The target's chain ends in a glutamate, and that acid is the landmark of this site: a negative charge in a loop, beside helices that offer mostly small or greasy side chains, along with a tyrosine and two arginines. The target is a DUF7344 domain-containing protein from Natrinema, and the sequence used here may be one domain of it.

Target sequence: MGGDRAELDPFALSSAVDDRPVDDVFRLLASPTARATIVYCHQQPSPAVEELADVIAGVAASADGTIASPADRDRIRIQLYHETLPRLEDMGLLAFDRESGDVTETSIPESILDCLRAVE

The binder is a nanobody, a single antibody domain that reaches its target through three loops, CDR1, CDR2 and CDR3. Its residue numbers simply count along the chain.

Starting binder sequence: EVQLQASGGGLVQPGGSLRLSCAASGIPVLFLRTSWYRQAPGKQREVVATISSVGSLEYQDSVEGRFTISRDMAKNTVYLQMNSLKPEDTAVYFCNAENVLNLEVEYWGQGTQVTVSS

This is the structural model for those sequences.
Amino acid sequence: MGGDRAELDPFALSSAVDDRPVDDVFRLLASPTARATIVYCHQQPSPAVEELADVIAGVAASADGTIASPADRDRIRIQLYHETLPRLEDMGLLAFDRESGDVTETSIPESILDCLRAVE
Amino acid sequence: EVQLQASGGGLVQPGGSLRLSCAASGIPVLFLRTSWYRQAPGKQREVVATISSVGSLEYQDSVEGRFTISRDMAKNTVYLQMNSLKPEDTAVYFCNAENVLNLEVEYWGQGTQVTVSS
Repeated sequence: MGGDRAELDPFALSSAVDDRPVDDVFRLLASPTARATIVYCHQQPSPAVEELADVIAGVAASADGTIASPADRDRIRIQLYHETLPRLEDMGLLAFDRESGDVTETSIPESILDCLRAVE
Repeated sequence: EVQLQASGGGLVQPGGSLRLSCAASGIPVLFLRTSWYRQAPGKQREVVATISSVGSLEYQDSVEGRFTISRDMAKNTVYLQMNSLKPEDTAVYFCNAENVLNLEVEYWGQGTQVTVSS
């Protein structure tokens, strides 16, 4: 259990986000695709967007009891490329090379991981 | 289809050890918050140990220091290493997992019996 985070202690929330506004962090973590990307990139250091799209589409379909279609993967790939990865990059959590389609660096601070544990 | 298969139970003497396995199929364990539960006869099911999607560990007070939860990404399996077993650890053990992408989705494995008796 994530103790202080789960109880929404104002001091703990302030300390858990470093230089990032609390609202922006939790808004990001409300996105299933953002959560999955953080979890995957934390463990797998340099995925291509295609790899992320395949994995995330499969996991999302599993949650619904279905099988991911090519259209599902394309939708997630577009979301990753145009929204999720740029957003994570803007927050300083990873580097995304739009030209190659690769995540080239991942740096997820413990404060962000604490917030993710609190919402899961 | 996501399935969890728990195994590794058995009969051991007090002080003995067992390792339980929860093999997942249909989803990488990386995207799961996985817990071991146990249920003794006539008792309510209780959580014993949890490993979060990012690897954080939590234990019930009565097993901390004796039980260790871990995972193996290559085998897509979560383990519960149970050392210094006591008769009060006798129960059916279940693995449970929650999907990080949809936090309301939960999966349960079949139980595996652990019996600690002299």

Structures and binding effects alike are computed, so read them as a model's reasonable guesses, not as measurements.

In the starting model, the binder's F31 (CDR1) lies on a nonpolar patch of the target formed by A36, V39, Y40, V55 and V59. The binder's R33 (CDR1) and S53 (CDR2) meet the target's E120, while V54 and S56 (CDR2) rest near R117. From CDR3, V100 and L101 make backbone hydrogen bonds to the target's R35. Each candidate below changes the best design so far, which at first is this starting design.

The first candidate carries V100→A, in CDR3. Introducing V100→A is predicted to lower binding to the target. V100 makes a backbone hydrogen bond to the target's R35; in the model A100 loses it and only grazes R35 and E120. The neighbouring L101 also lets go of the target's A60. Alanine's smaller side chain probably holds this stretch of loop less firmly. The starting design is kept.

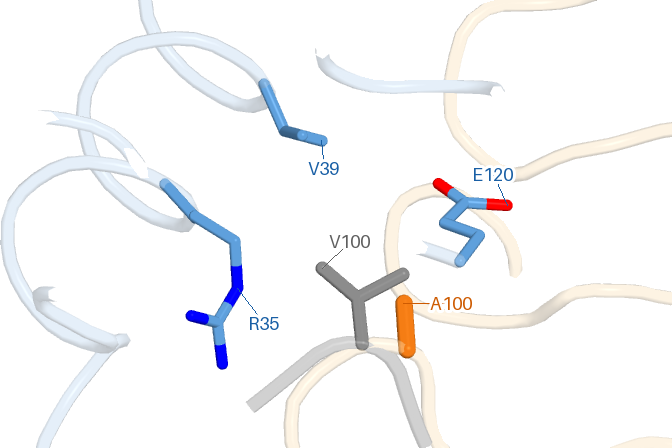
Close-up of V100→A, with the old side chain gray, the new one orange, and the target's R35, V39 and E120 blue. These views use one predicted model apiece and draw its polar contacts as dashes; the text follows the consensus of the predictions, so the two can differ.

Next comes S56→T, in CDR2. After S56→T, the binder is predicted to hold on to the target about as tightly as the best design so far does. S56 sits against the target's R117, and T56 does the same. Threonine keeps serine's hydroxyl and adds only a methyl group, which likely explains the small effect. The starting design stays in place.

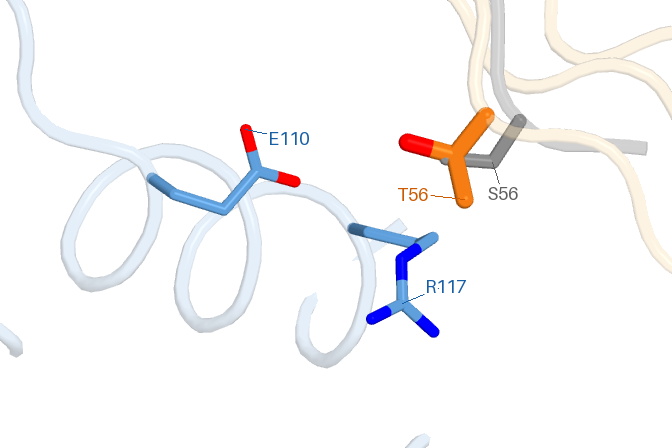
Close-up of S56→T beside the target's E110 and R117.

The next candidate pairs R33→Y in CDR1 with L103→P in CDR3. Under the R33→Y + L103→P variant, interaction with the target is predicted to be disfavoured. Y33 still leans on the target's E120, but without arginine's positive charge. L103 rests on R35 and E120, whereas P103 has only slight contact with R35 and V119. L101 gains a contact with P32. Losing the charge opposite E120 may matter, but the pair cannot say which mutation costs more. Neither is carried forward.

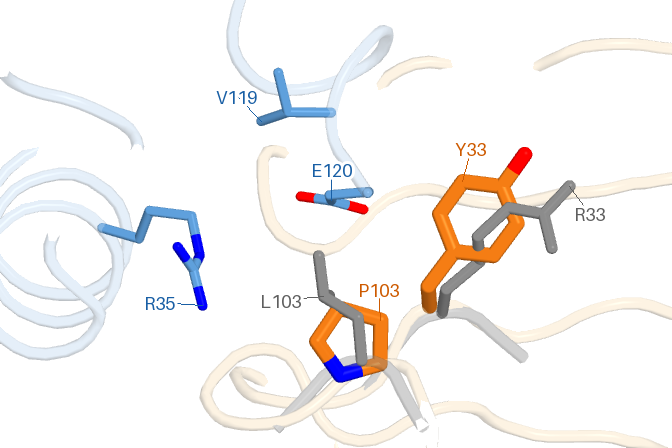
Close-up of L103→P and R33→Y near the target's R35, V119 and E120.

Now a single mutation in CDR1, F31→V. Binder with F31→V: predicted to be a far weaker hit than the best design so far. F31 covers the target's A36, V39, Y40, V55 and V59. With V31 the model no longer places the binder with confidence, so there are no new contacts to read. Valine is nonpolar too, but smaller and without an aromatic ring, so it probably fills this patch poorly. F31 stays.

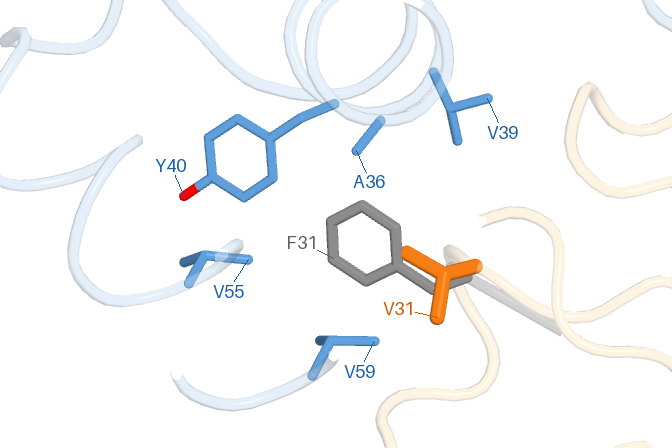
Close-up of F31→V at the target's A36, V39, Y40, V55 and V59.

The same position returns in F31→Y + S52→P + V54→T, the last two in CDR2. Introducing all three is predicted to lower binding to the target. Y31 keeps every contact of F31 and adds a side-chain hydrogen bond to the backbone of the target's A36. P52 still touches R117. T54 trades L116 for V39 and H42, keeps L113, and hydrogen-bonds to R117 through both backbone and side chain. P28 gains V59, while V105 loses A63. On paper these contacts look richer, so they do not explain the result, and no single mutation can be blamed. The starting design remains the reference.

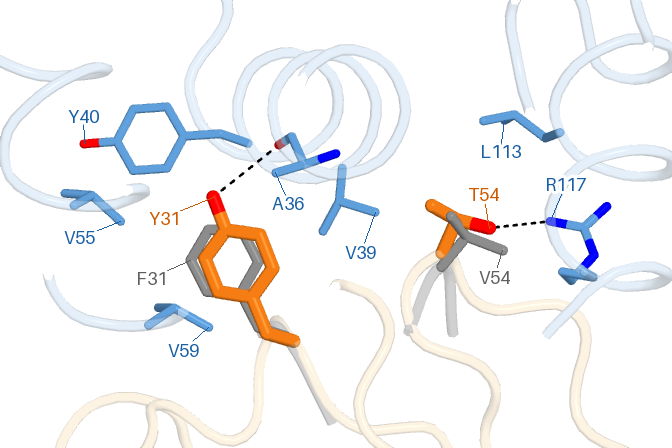
Close-up of F31→Y and V54→T with the target's A36, V39, Y40, V55, V59, L113 and R117.

Another trio follows: F31→I in CDR1, E58→Y in CDR2 and N102→I in CDR3. After F31→I + E58→Y + N102→I, the binder is predicted to hold on to the target far more loosely than the best design so far does. Before the change, E58 has no steady contact with the target, and N102 only brushes R35, A63 and D64. F31 is the one with broad contact, and afterwards the model offers no trustworthy placement. Loss of the aromatic ring is a plausible cause, though the other two mutations are not cleared. None is kept.

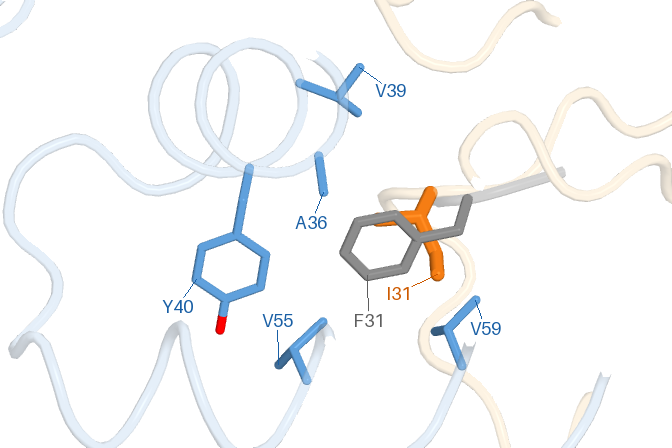
Close-up of F31→I at the target's A36, V39, Y40, V55 and V59.

Still in CDR1, the next candidate is L30→N. Under the L30→N variant, interaction with the target is predicted to be essentially unaffected. L30 touches the target's V39, Y40 and Q43; N30 keeps only V39, while the binder's V54 picks up H42. This edge of the site mixes greasy and polar residues, which may be why an uncharged polar side chain is tolerated. The best design so far still has L30.

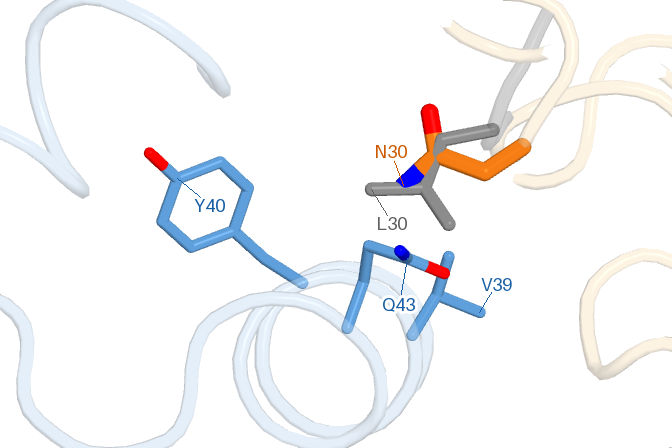
Close-up of L30→N beside the target's V39, Y40 and Q43.

The following candidate joins L30→D to Y107→R, in CDR3. Binder with L30→D + Y107→R: predicted to be a weaker hit than the best design so far. D30 keeps only light contact with the target's V39 and Q43, and R107 with A63. Elsewhere E1 gains a backbone-to-backbone hydrogen bond with S62, V54 reaches H42 and V100 reaches V39, while V105 leaves A63. Aspartate resembles asparagine in size but is charged, so charge beside V39 is a reasonable suspect; Y107→R could contribute as well. Both are dropped.

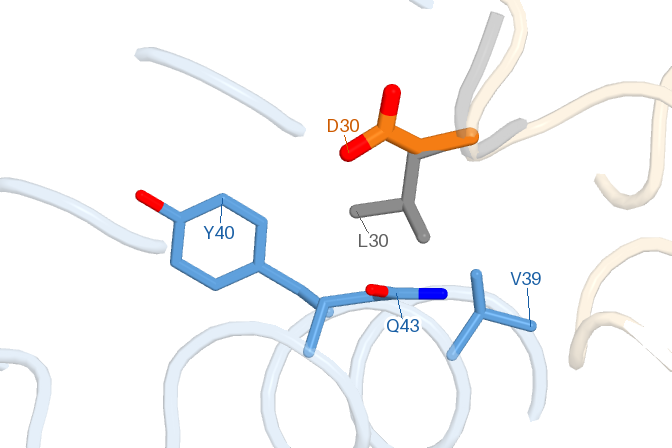
Close-up of L30→D beside the target's V39, Y40 and Q43.

Next is P28→V + F31→I + E58→K, two mutations in CDR1 and one in CDR2. Introducing them is predicted to lower binding to the target by a wide margin. P28 has only a light touch on the target's V59, E58 has no steady contact, and F31 spans the nonpolar patch. The model finds no reliable placement for the new binder. Isoleucine is greasy but not aromatic, which may again be the problem, although the three changes are not separated. The starting design is retained.

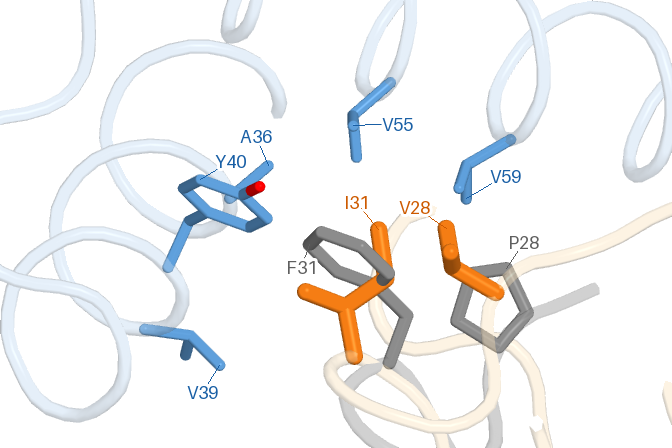
Close-up of F31→I and P28→V at the target's A36, V39, Y40, V55 and V59.

F31→Y comes back, now with L103→I in CDR3. After F31→Y + L103→I, the binder is predicted to hold on to the target far more loosely than the best design so far does. Y31 again keeps the contacts of F31 and hydrogen-bonds to the backbone of A36. I103, however, loses R35 and has just a faint contact with E120; R33 also leaves E120, and V54 leaves L113. The weakened contacts around E120 fit the prediction, but the pair does not show which mutation is responsible. Neither is adopted.

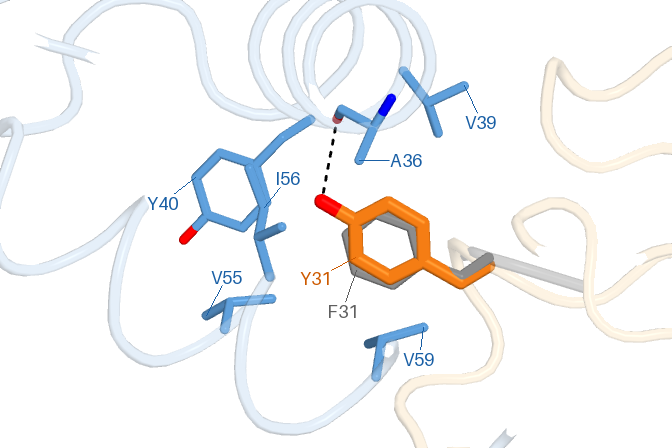
Close-up of F31→Y with the target's A36, V39, Y40, V55, I56 and V59.

Y107→I now stands alone, in CDR3. Under the Y107→I variant, interaction with the target is predicted to be about the same. Y107 only skims the target's S62 and A63, and I107 has no steady contact, so there is probably little to lose. Around it, S53 gains a backbone hydrogen bond to Q43, R71 gains a side-chain one to Q43, and V100 meets A36, while S56 leaves R117 and V105 leaves A63. The starting design still stands.

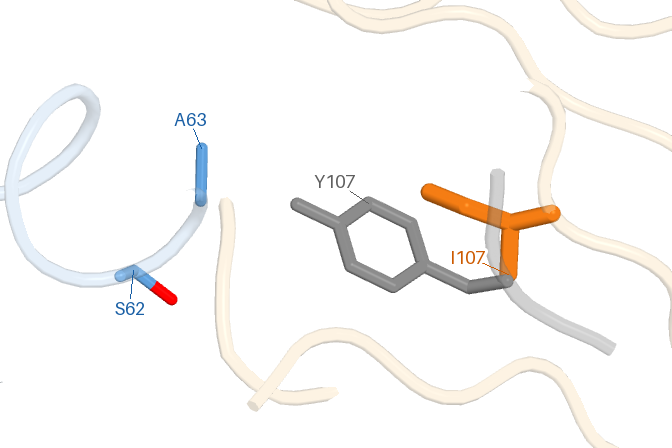
Close-up of Y107→I near the target's S62 and A63.

The next trio is S53→K in CDR2 with N99→M and L101→D in CDR3. Binder with S53→K + N99→M + L101→D: predicted to be a far weaker hit than the best design so far. S53 touches the target's V39 and hydrogen-bonds to E120 through backbone and side chain. L101 lies on A36, V59 and A60, and N99 has slight contact with V59 and A63. No dependable placement survives. A charged aspartate suits that nonpolar surface badly, a likely but unproven cause within this trio. All three are set aside.

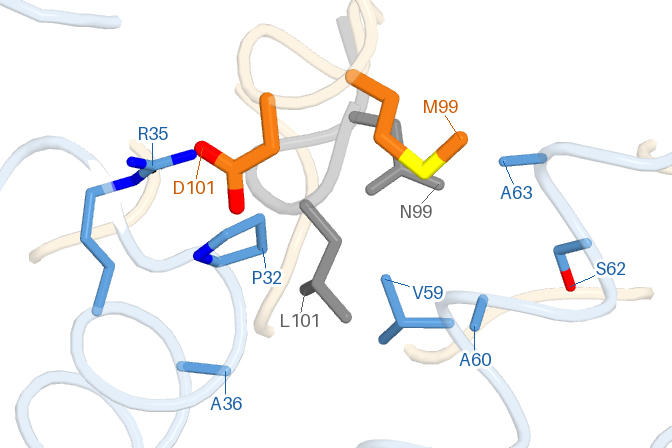
Close-up of L101→D and N99→M with the target's P32, R35, A36, V59, A60, S62 and A63.

Then come G26→M and L30→M in CDR1, together with Y107→L in CDR3. Introducing G26→M + L30→M + Y107→L is predicted to raise binding to the target. M26 keeps the backbone hydrogen bond to S62 and now rests on that residue too. M30 gives up V39 but touches Y40, Q43 and Q44; L107 has no steady contact. S53 and R71 gain hydrogen bonds to Q43, and V54 gains H42, while I27 leaves V59 and V105 leaves A63. Methionine's longer nonpolar side chains may help, but credit belongs to the trio. All three mutations carry forward into a new best design so far.

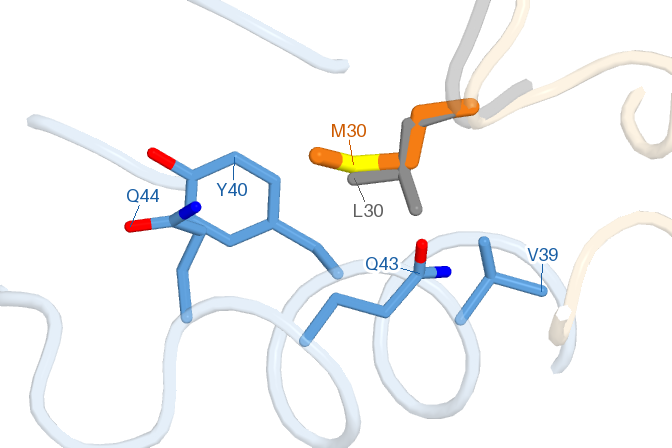
Close-up of L30→M beside the target's V39, Y40, Q43 and Q44.

On that design, the next candidate tries S53→A + V100→K, in CDR2 and CDR3. After these mutations, the binder is predicted to hold on to the target far more loosely than the best design so far does. A53 keeps only backbone hydrogen bonds, to Q43 and E120, and loses V39. K100 keeps its backbone hydrogen bond to R35 but exchanges contact with R35 and A36 for E120. V54 swaps H42 for R117, and L101 swaps V59 for R35, adding a backbone hydrogen bond there. Alanine has no hydroxyl to hydrogen-bond with E120, a plausible part of the loss; lysine's share is unknown. The trio design is kept.

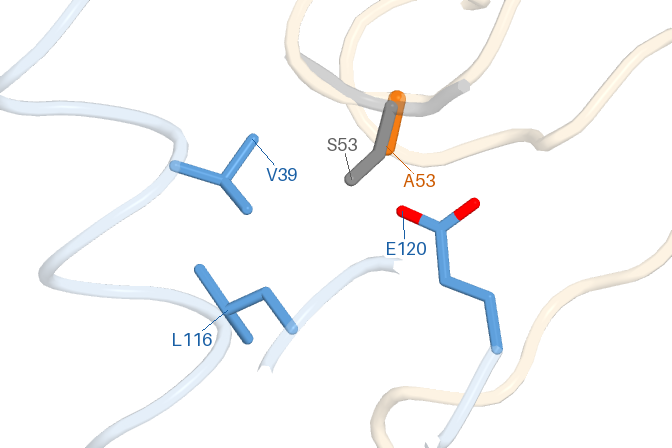
Close-up of S53→A near the target's V39, L116 and E120.

The following pair is F31→I in CDR1 and S53→H in CDR2. Under the F31→I + S53→H variant, interaction with the target is predicted to be strongly disfavoured. F31 still covers its nonpolar patch in the best design so far, and S53 still meets V39, Q43 and E120. With both replaced, the model gives no placement worth reading. Loss of the aromatic ring may contribute, as may histidine's bulk; the pair leaves this open. Neither is kept.

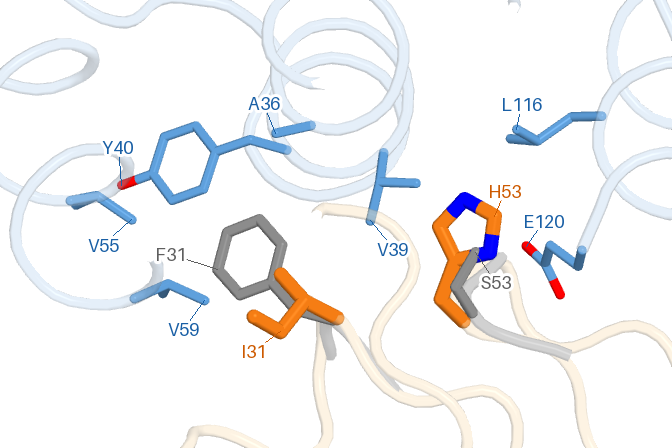
Close-up of F31→I and S53→H, the variant laid onto the earlier design's pose, with the target's A36, V39, Y40, V55, V59, L116 and E120.

Position 53 now changes by itself, with S53→T. Binder with S53→T: predicted to be a stronger hit than the best design so far. T53 keeps the contact with V39, the backbone hydrogen bond to Q43 and the side-chain hydrogen bond to E120, and also rests against E120. L101 gains I56. Threonine retains the hydroxyl and adds a methyl group, which probably improves the fit. T53 joins the best design so far.

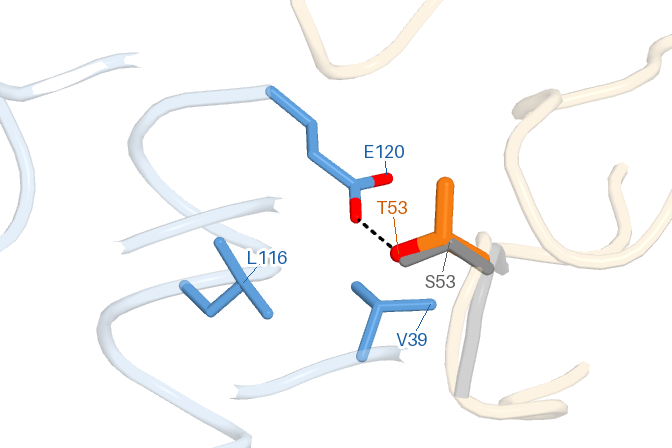
Close-up of S53→T near the target's V39, L116 and E120.

From there, the next candidate combines S56→G in CDR2 with L101→A in CDR3. Introducing S56→G + L101→A is predicted to raise binding to the target. G56 retains only a trace of contact with R117, and A101 keeps V59 while giving up P32, A36, I56 and A60. In return, S52 gains a side-chain hydrogen bond to E120, T53 moves its backbone hydrogen bond from Q43 to E120, and V54 reaches V39; M26 no longer rests on S62. Less bulk may let the loops settle closer to E120, though the two mutations are not separated. Both are carried forward.

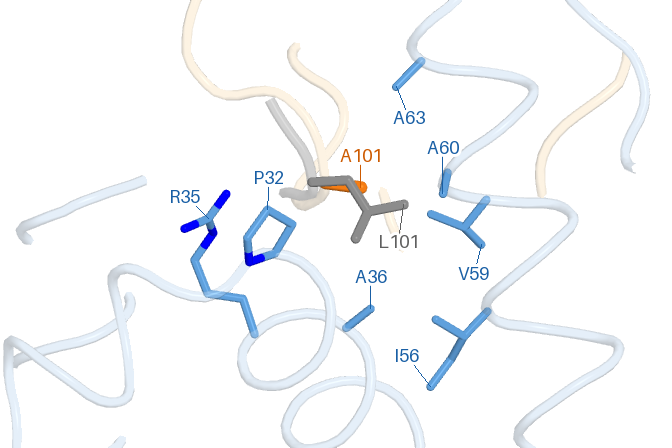
Close-up of L101→A with the target's P32, R35, A36, I56, V59, A60 and A63.

That last candidate is the overall best, predicted to bind far better than the starting design. It carries G26→M, L30→M, S53→T, S56→G, L101→A and Y107→L.

Final binder sequence: EVQLQASGGGLVQPGGSLRLSCAASMIPVMFLRTSWYRQAPGKQREVVATISTVGGLEYQDSVEGRFTISRDMAKNTVYLQMNSLKPEDTAVYFCNAENVANLEVELWGQGTQVTVSS

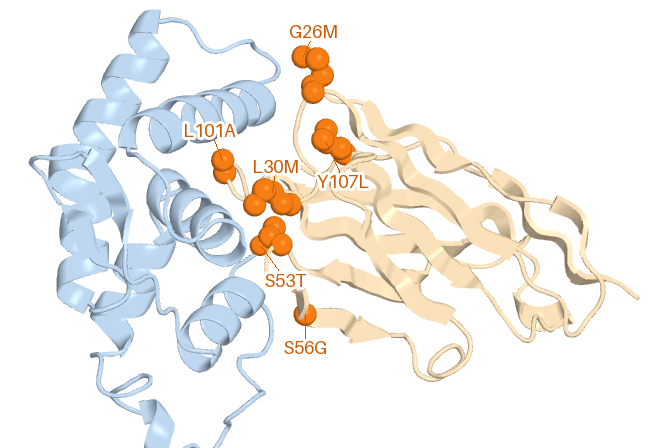
The whole final complex, target pale blue and binder pale orange, with the side chains that differ from the start as orange spheres.

What does this target want from a binder? The predictions favor phenylalanine at 31, over A36, V39, Y40, V55 and V59. Valine alone fails badly there, and isoleucine appears only in far weaker combinations; tyrosine keeps the contacts, but both of its combinations lose, so it remains unsettled.

Near E120, they favor a small side chain with a hydroxyl at 53, threonine above serine. Alanine, lysine and histidine there occur only in far weaker combinations. Keeping R33 and L103 is the cautious choice, since their replacements lose only in company. At 100, valine is favored over alanine, while lysine is tested only in a losing pair.

Other positions leave more room. Position 30 accepts asparagine and does well with methionine as part of a trio, but aspartate is best avoided. At 101, small, nonpolar alanine belongs to a winning pair, whereas aspartate belongs to a failing trio. Position 56 tolerates threonine, and glycine wins there alongside alanine at 101. Position 107 matters little when isoleucine replaces tyrosine. Overall, the predictions favor an aromatic ring on the greasy patch, hydrogen bonds to E120, and no new charge against the nonpolar surface.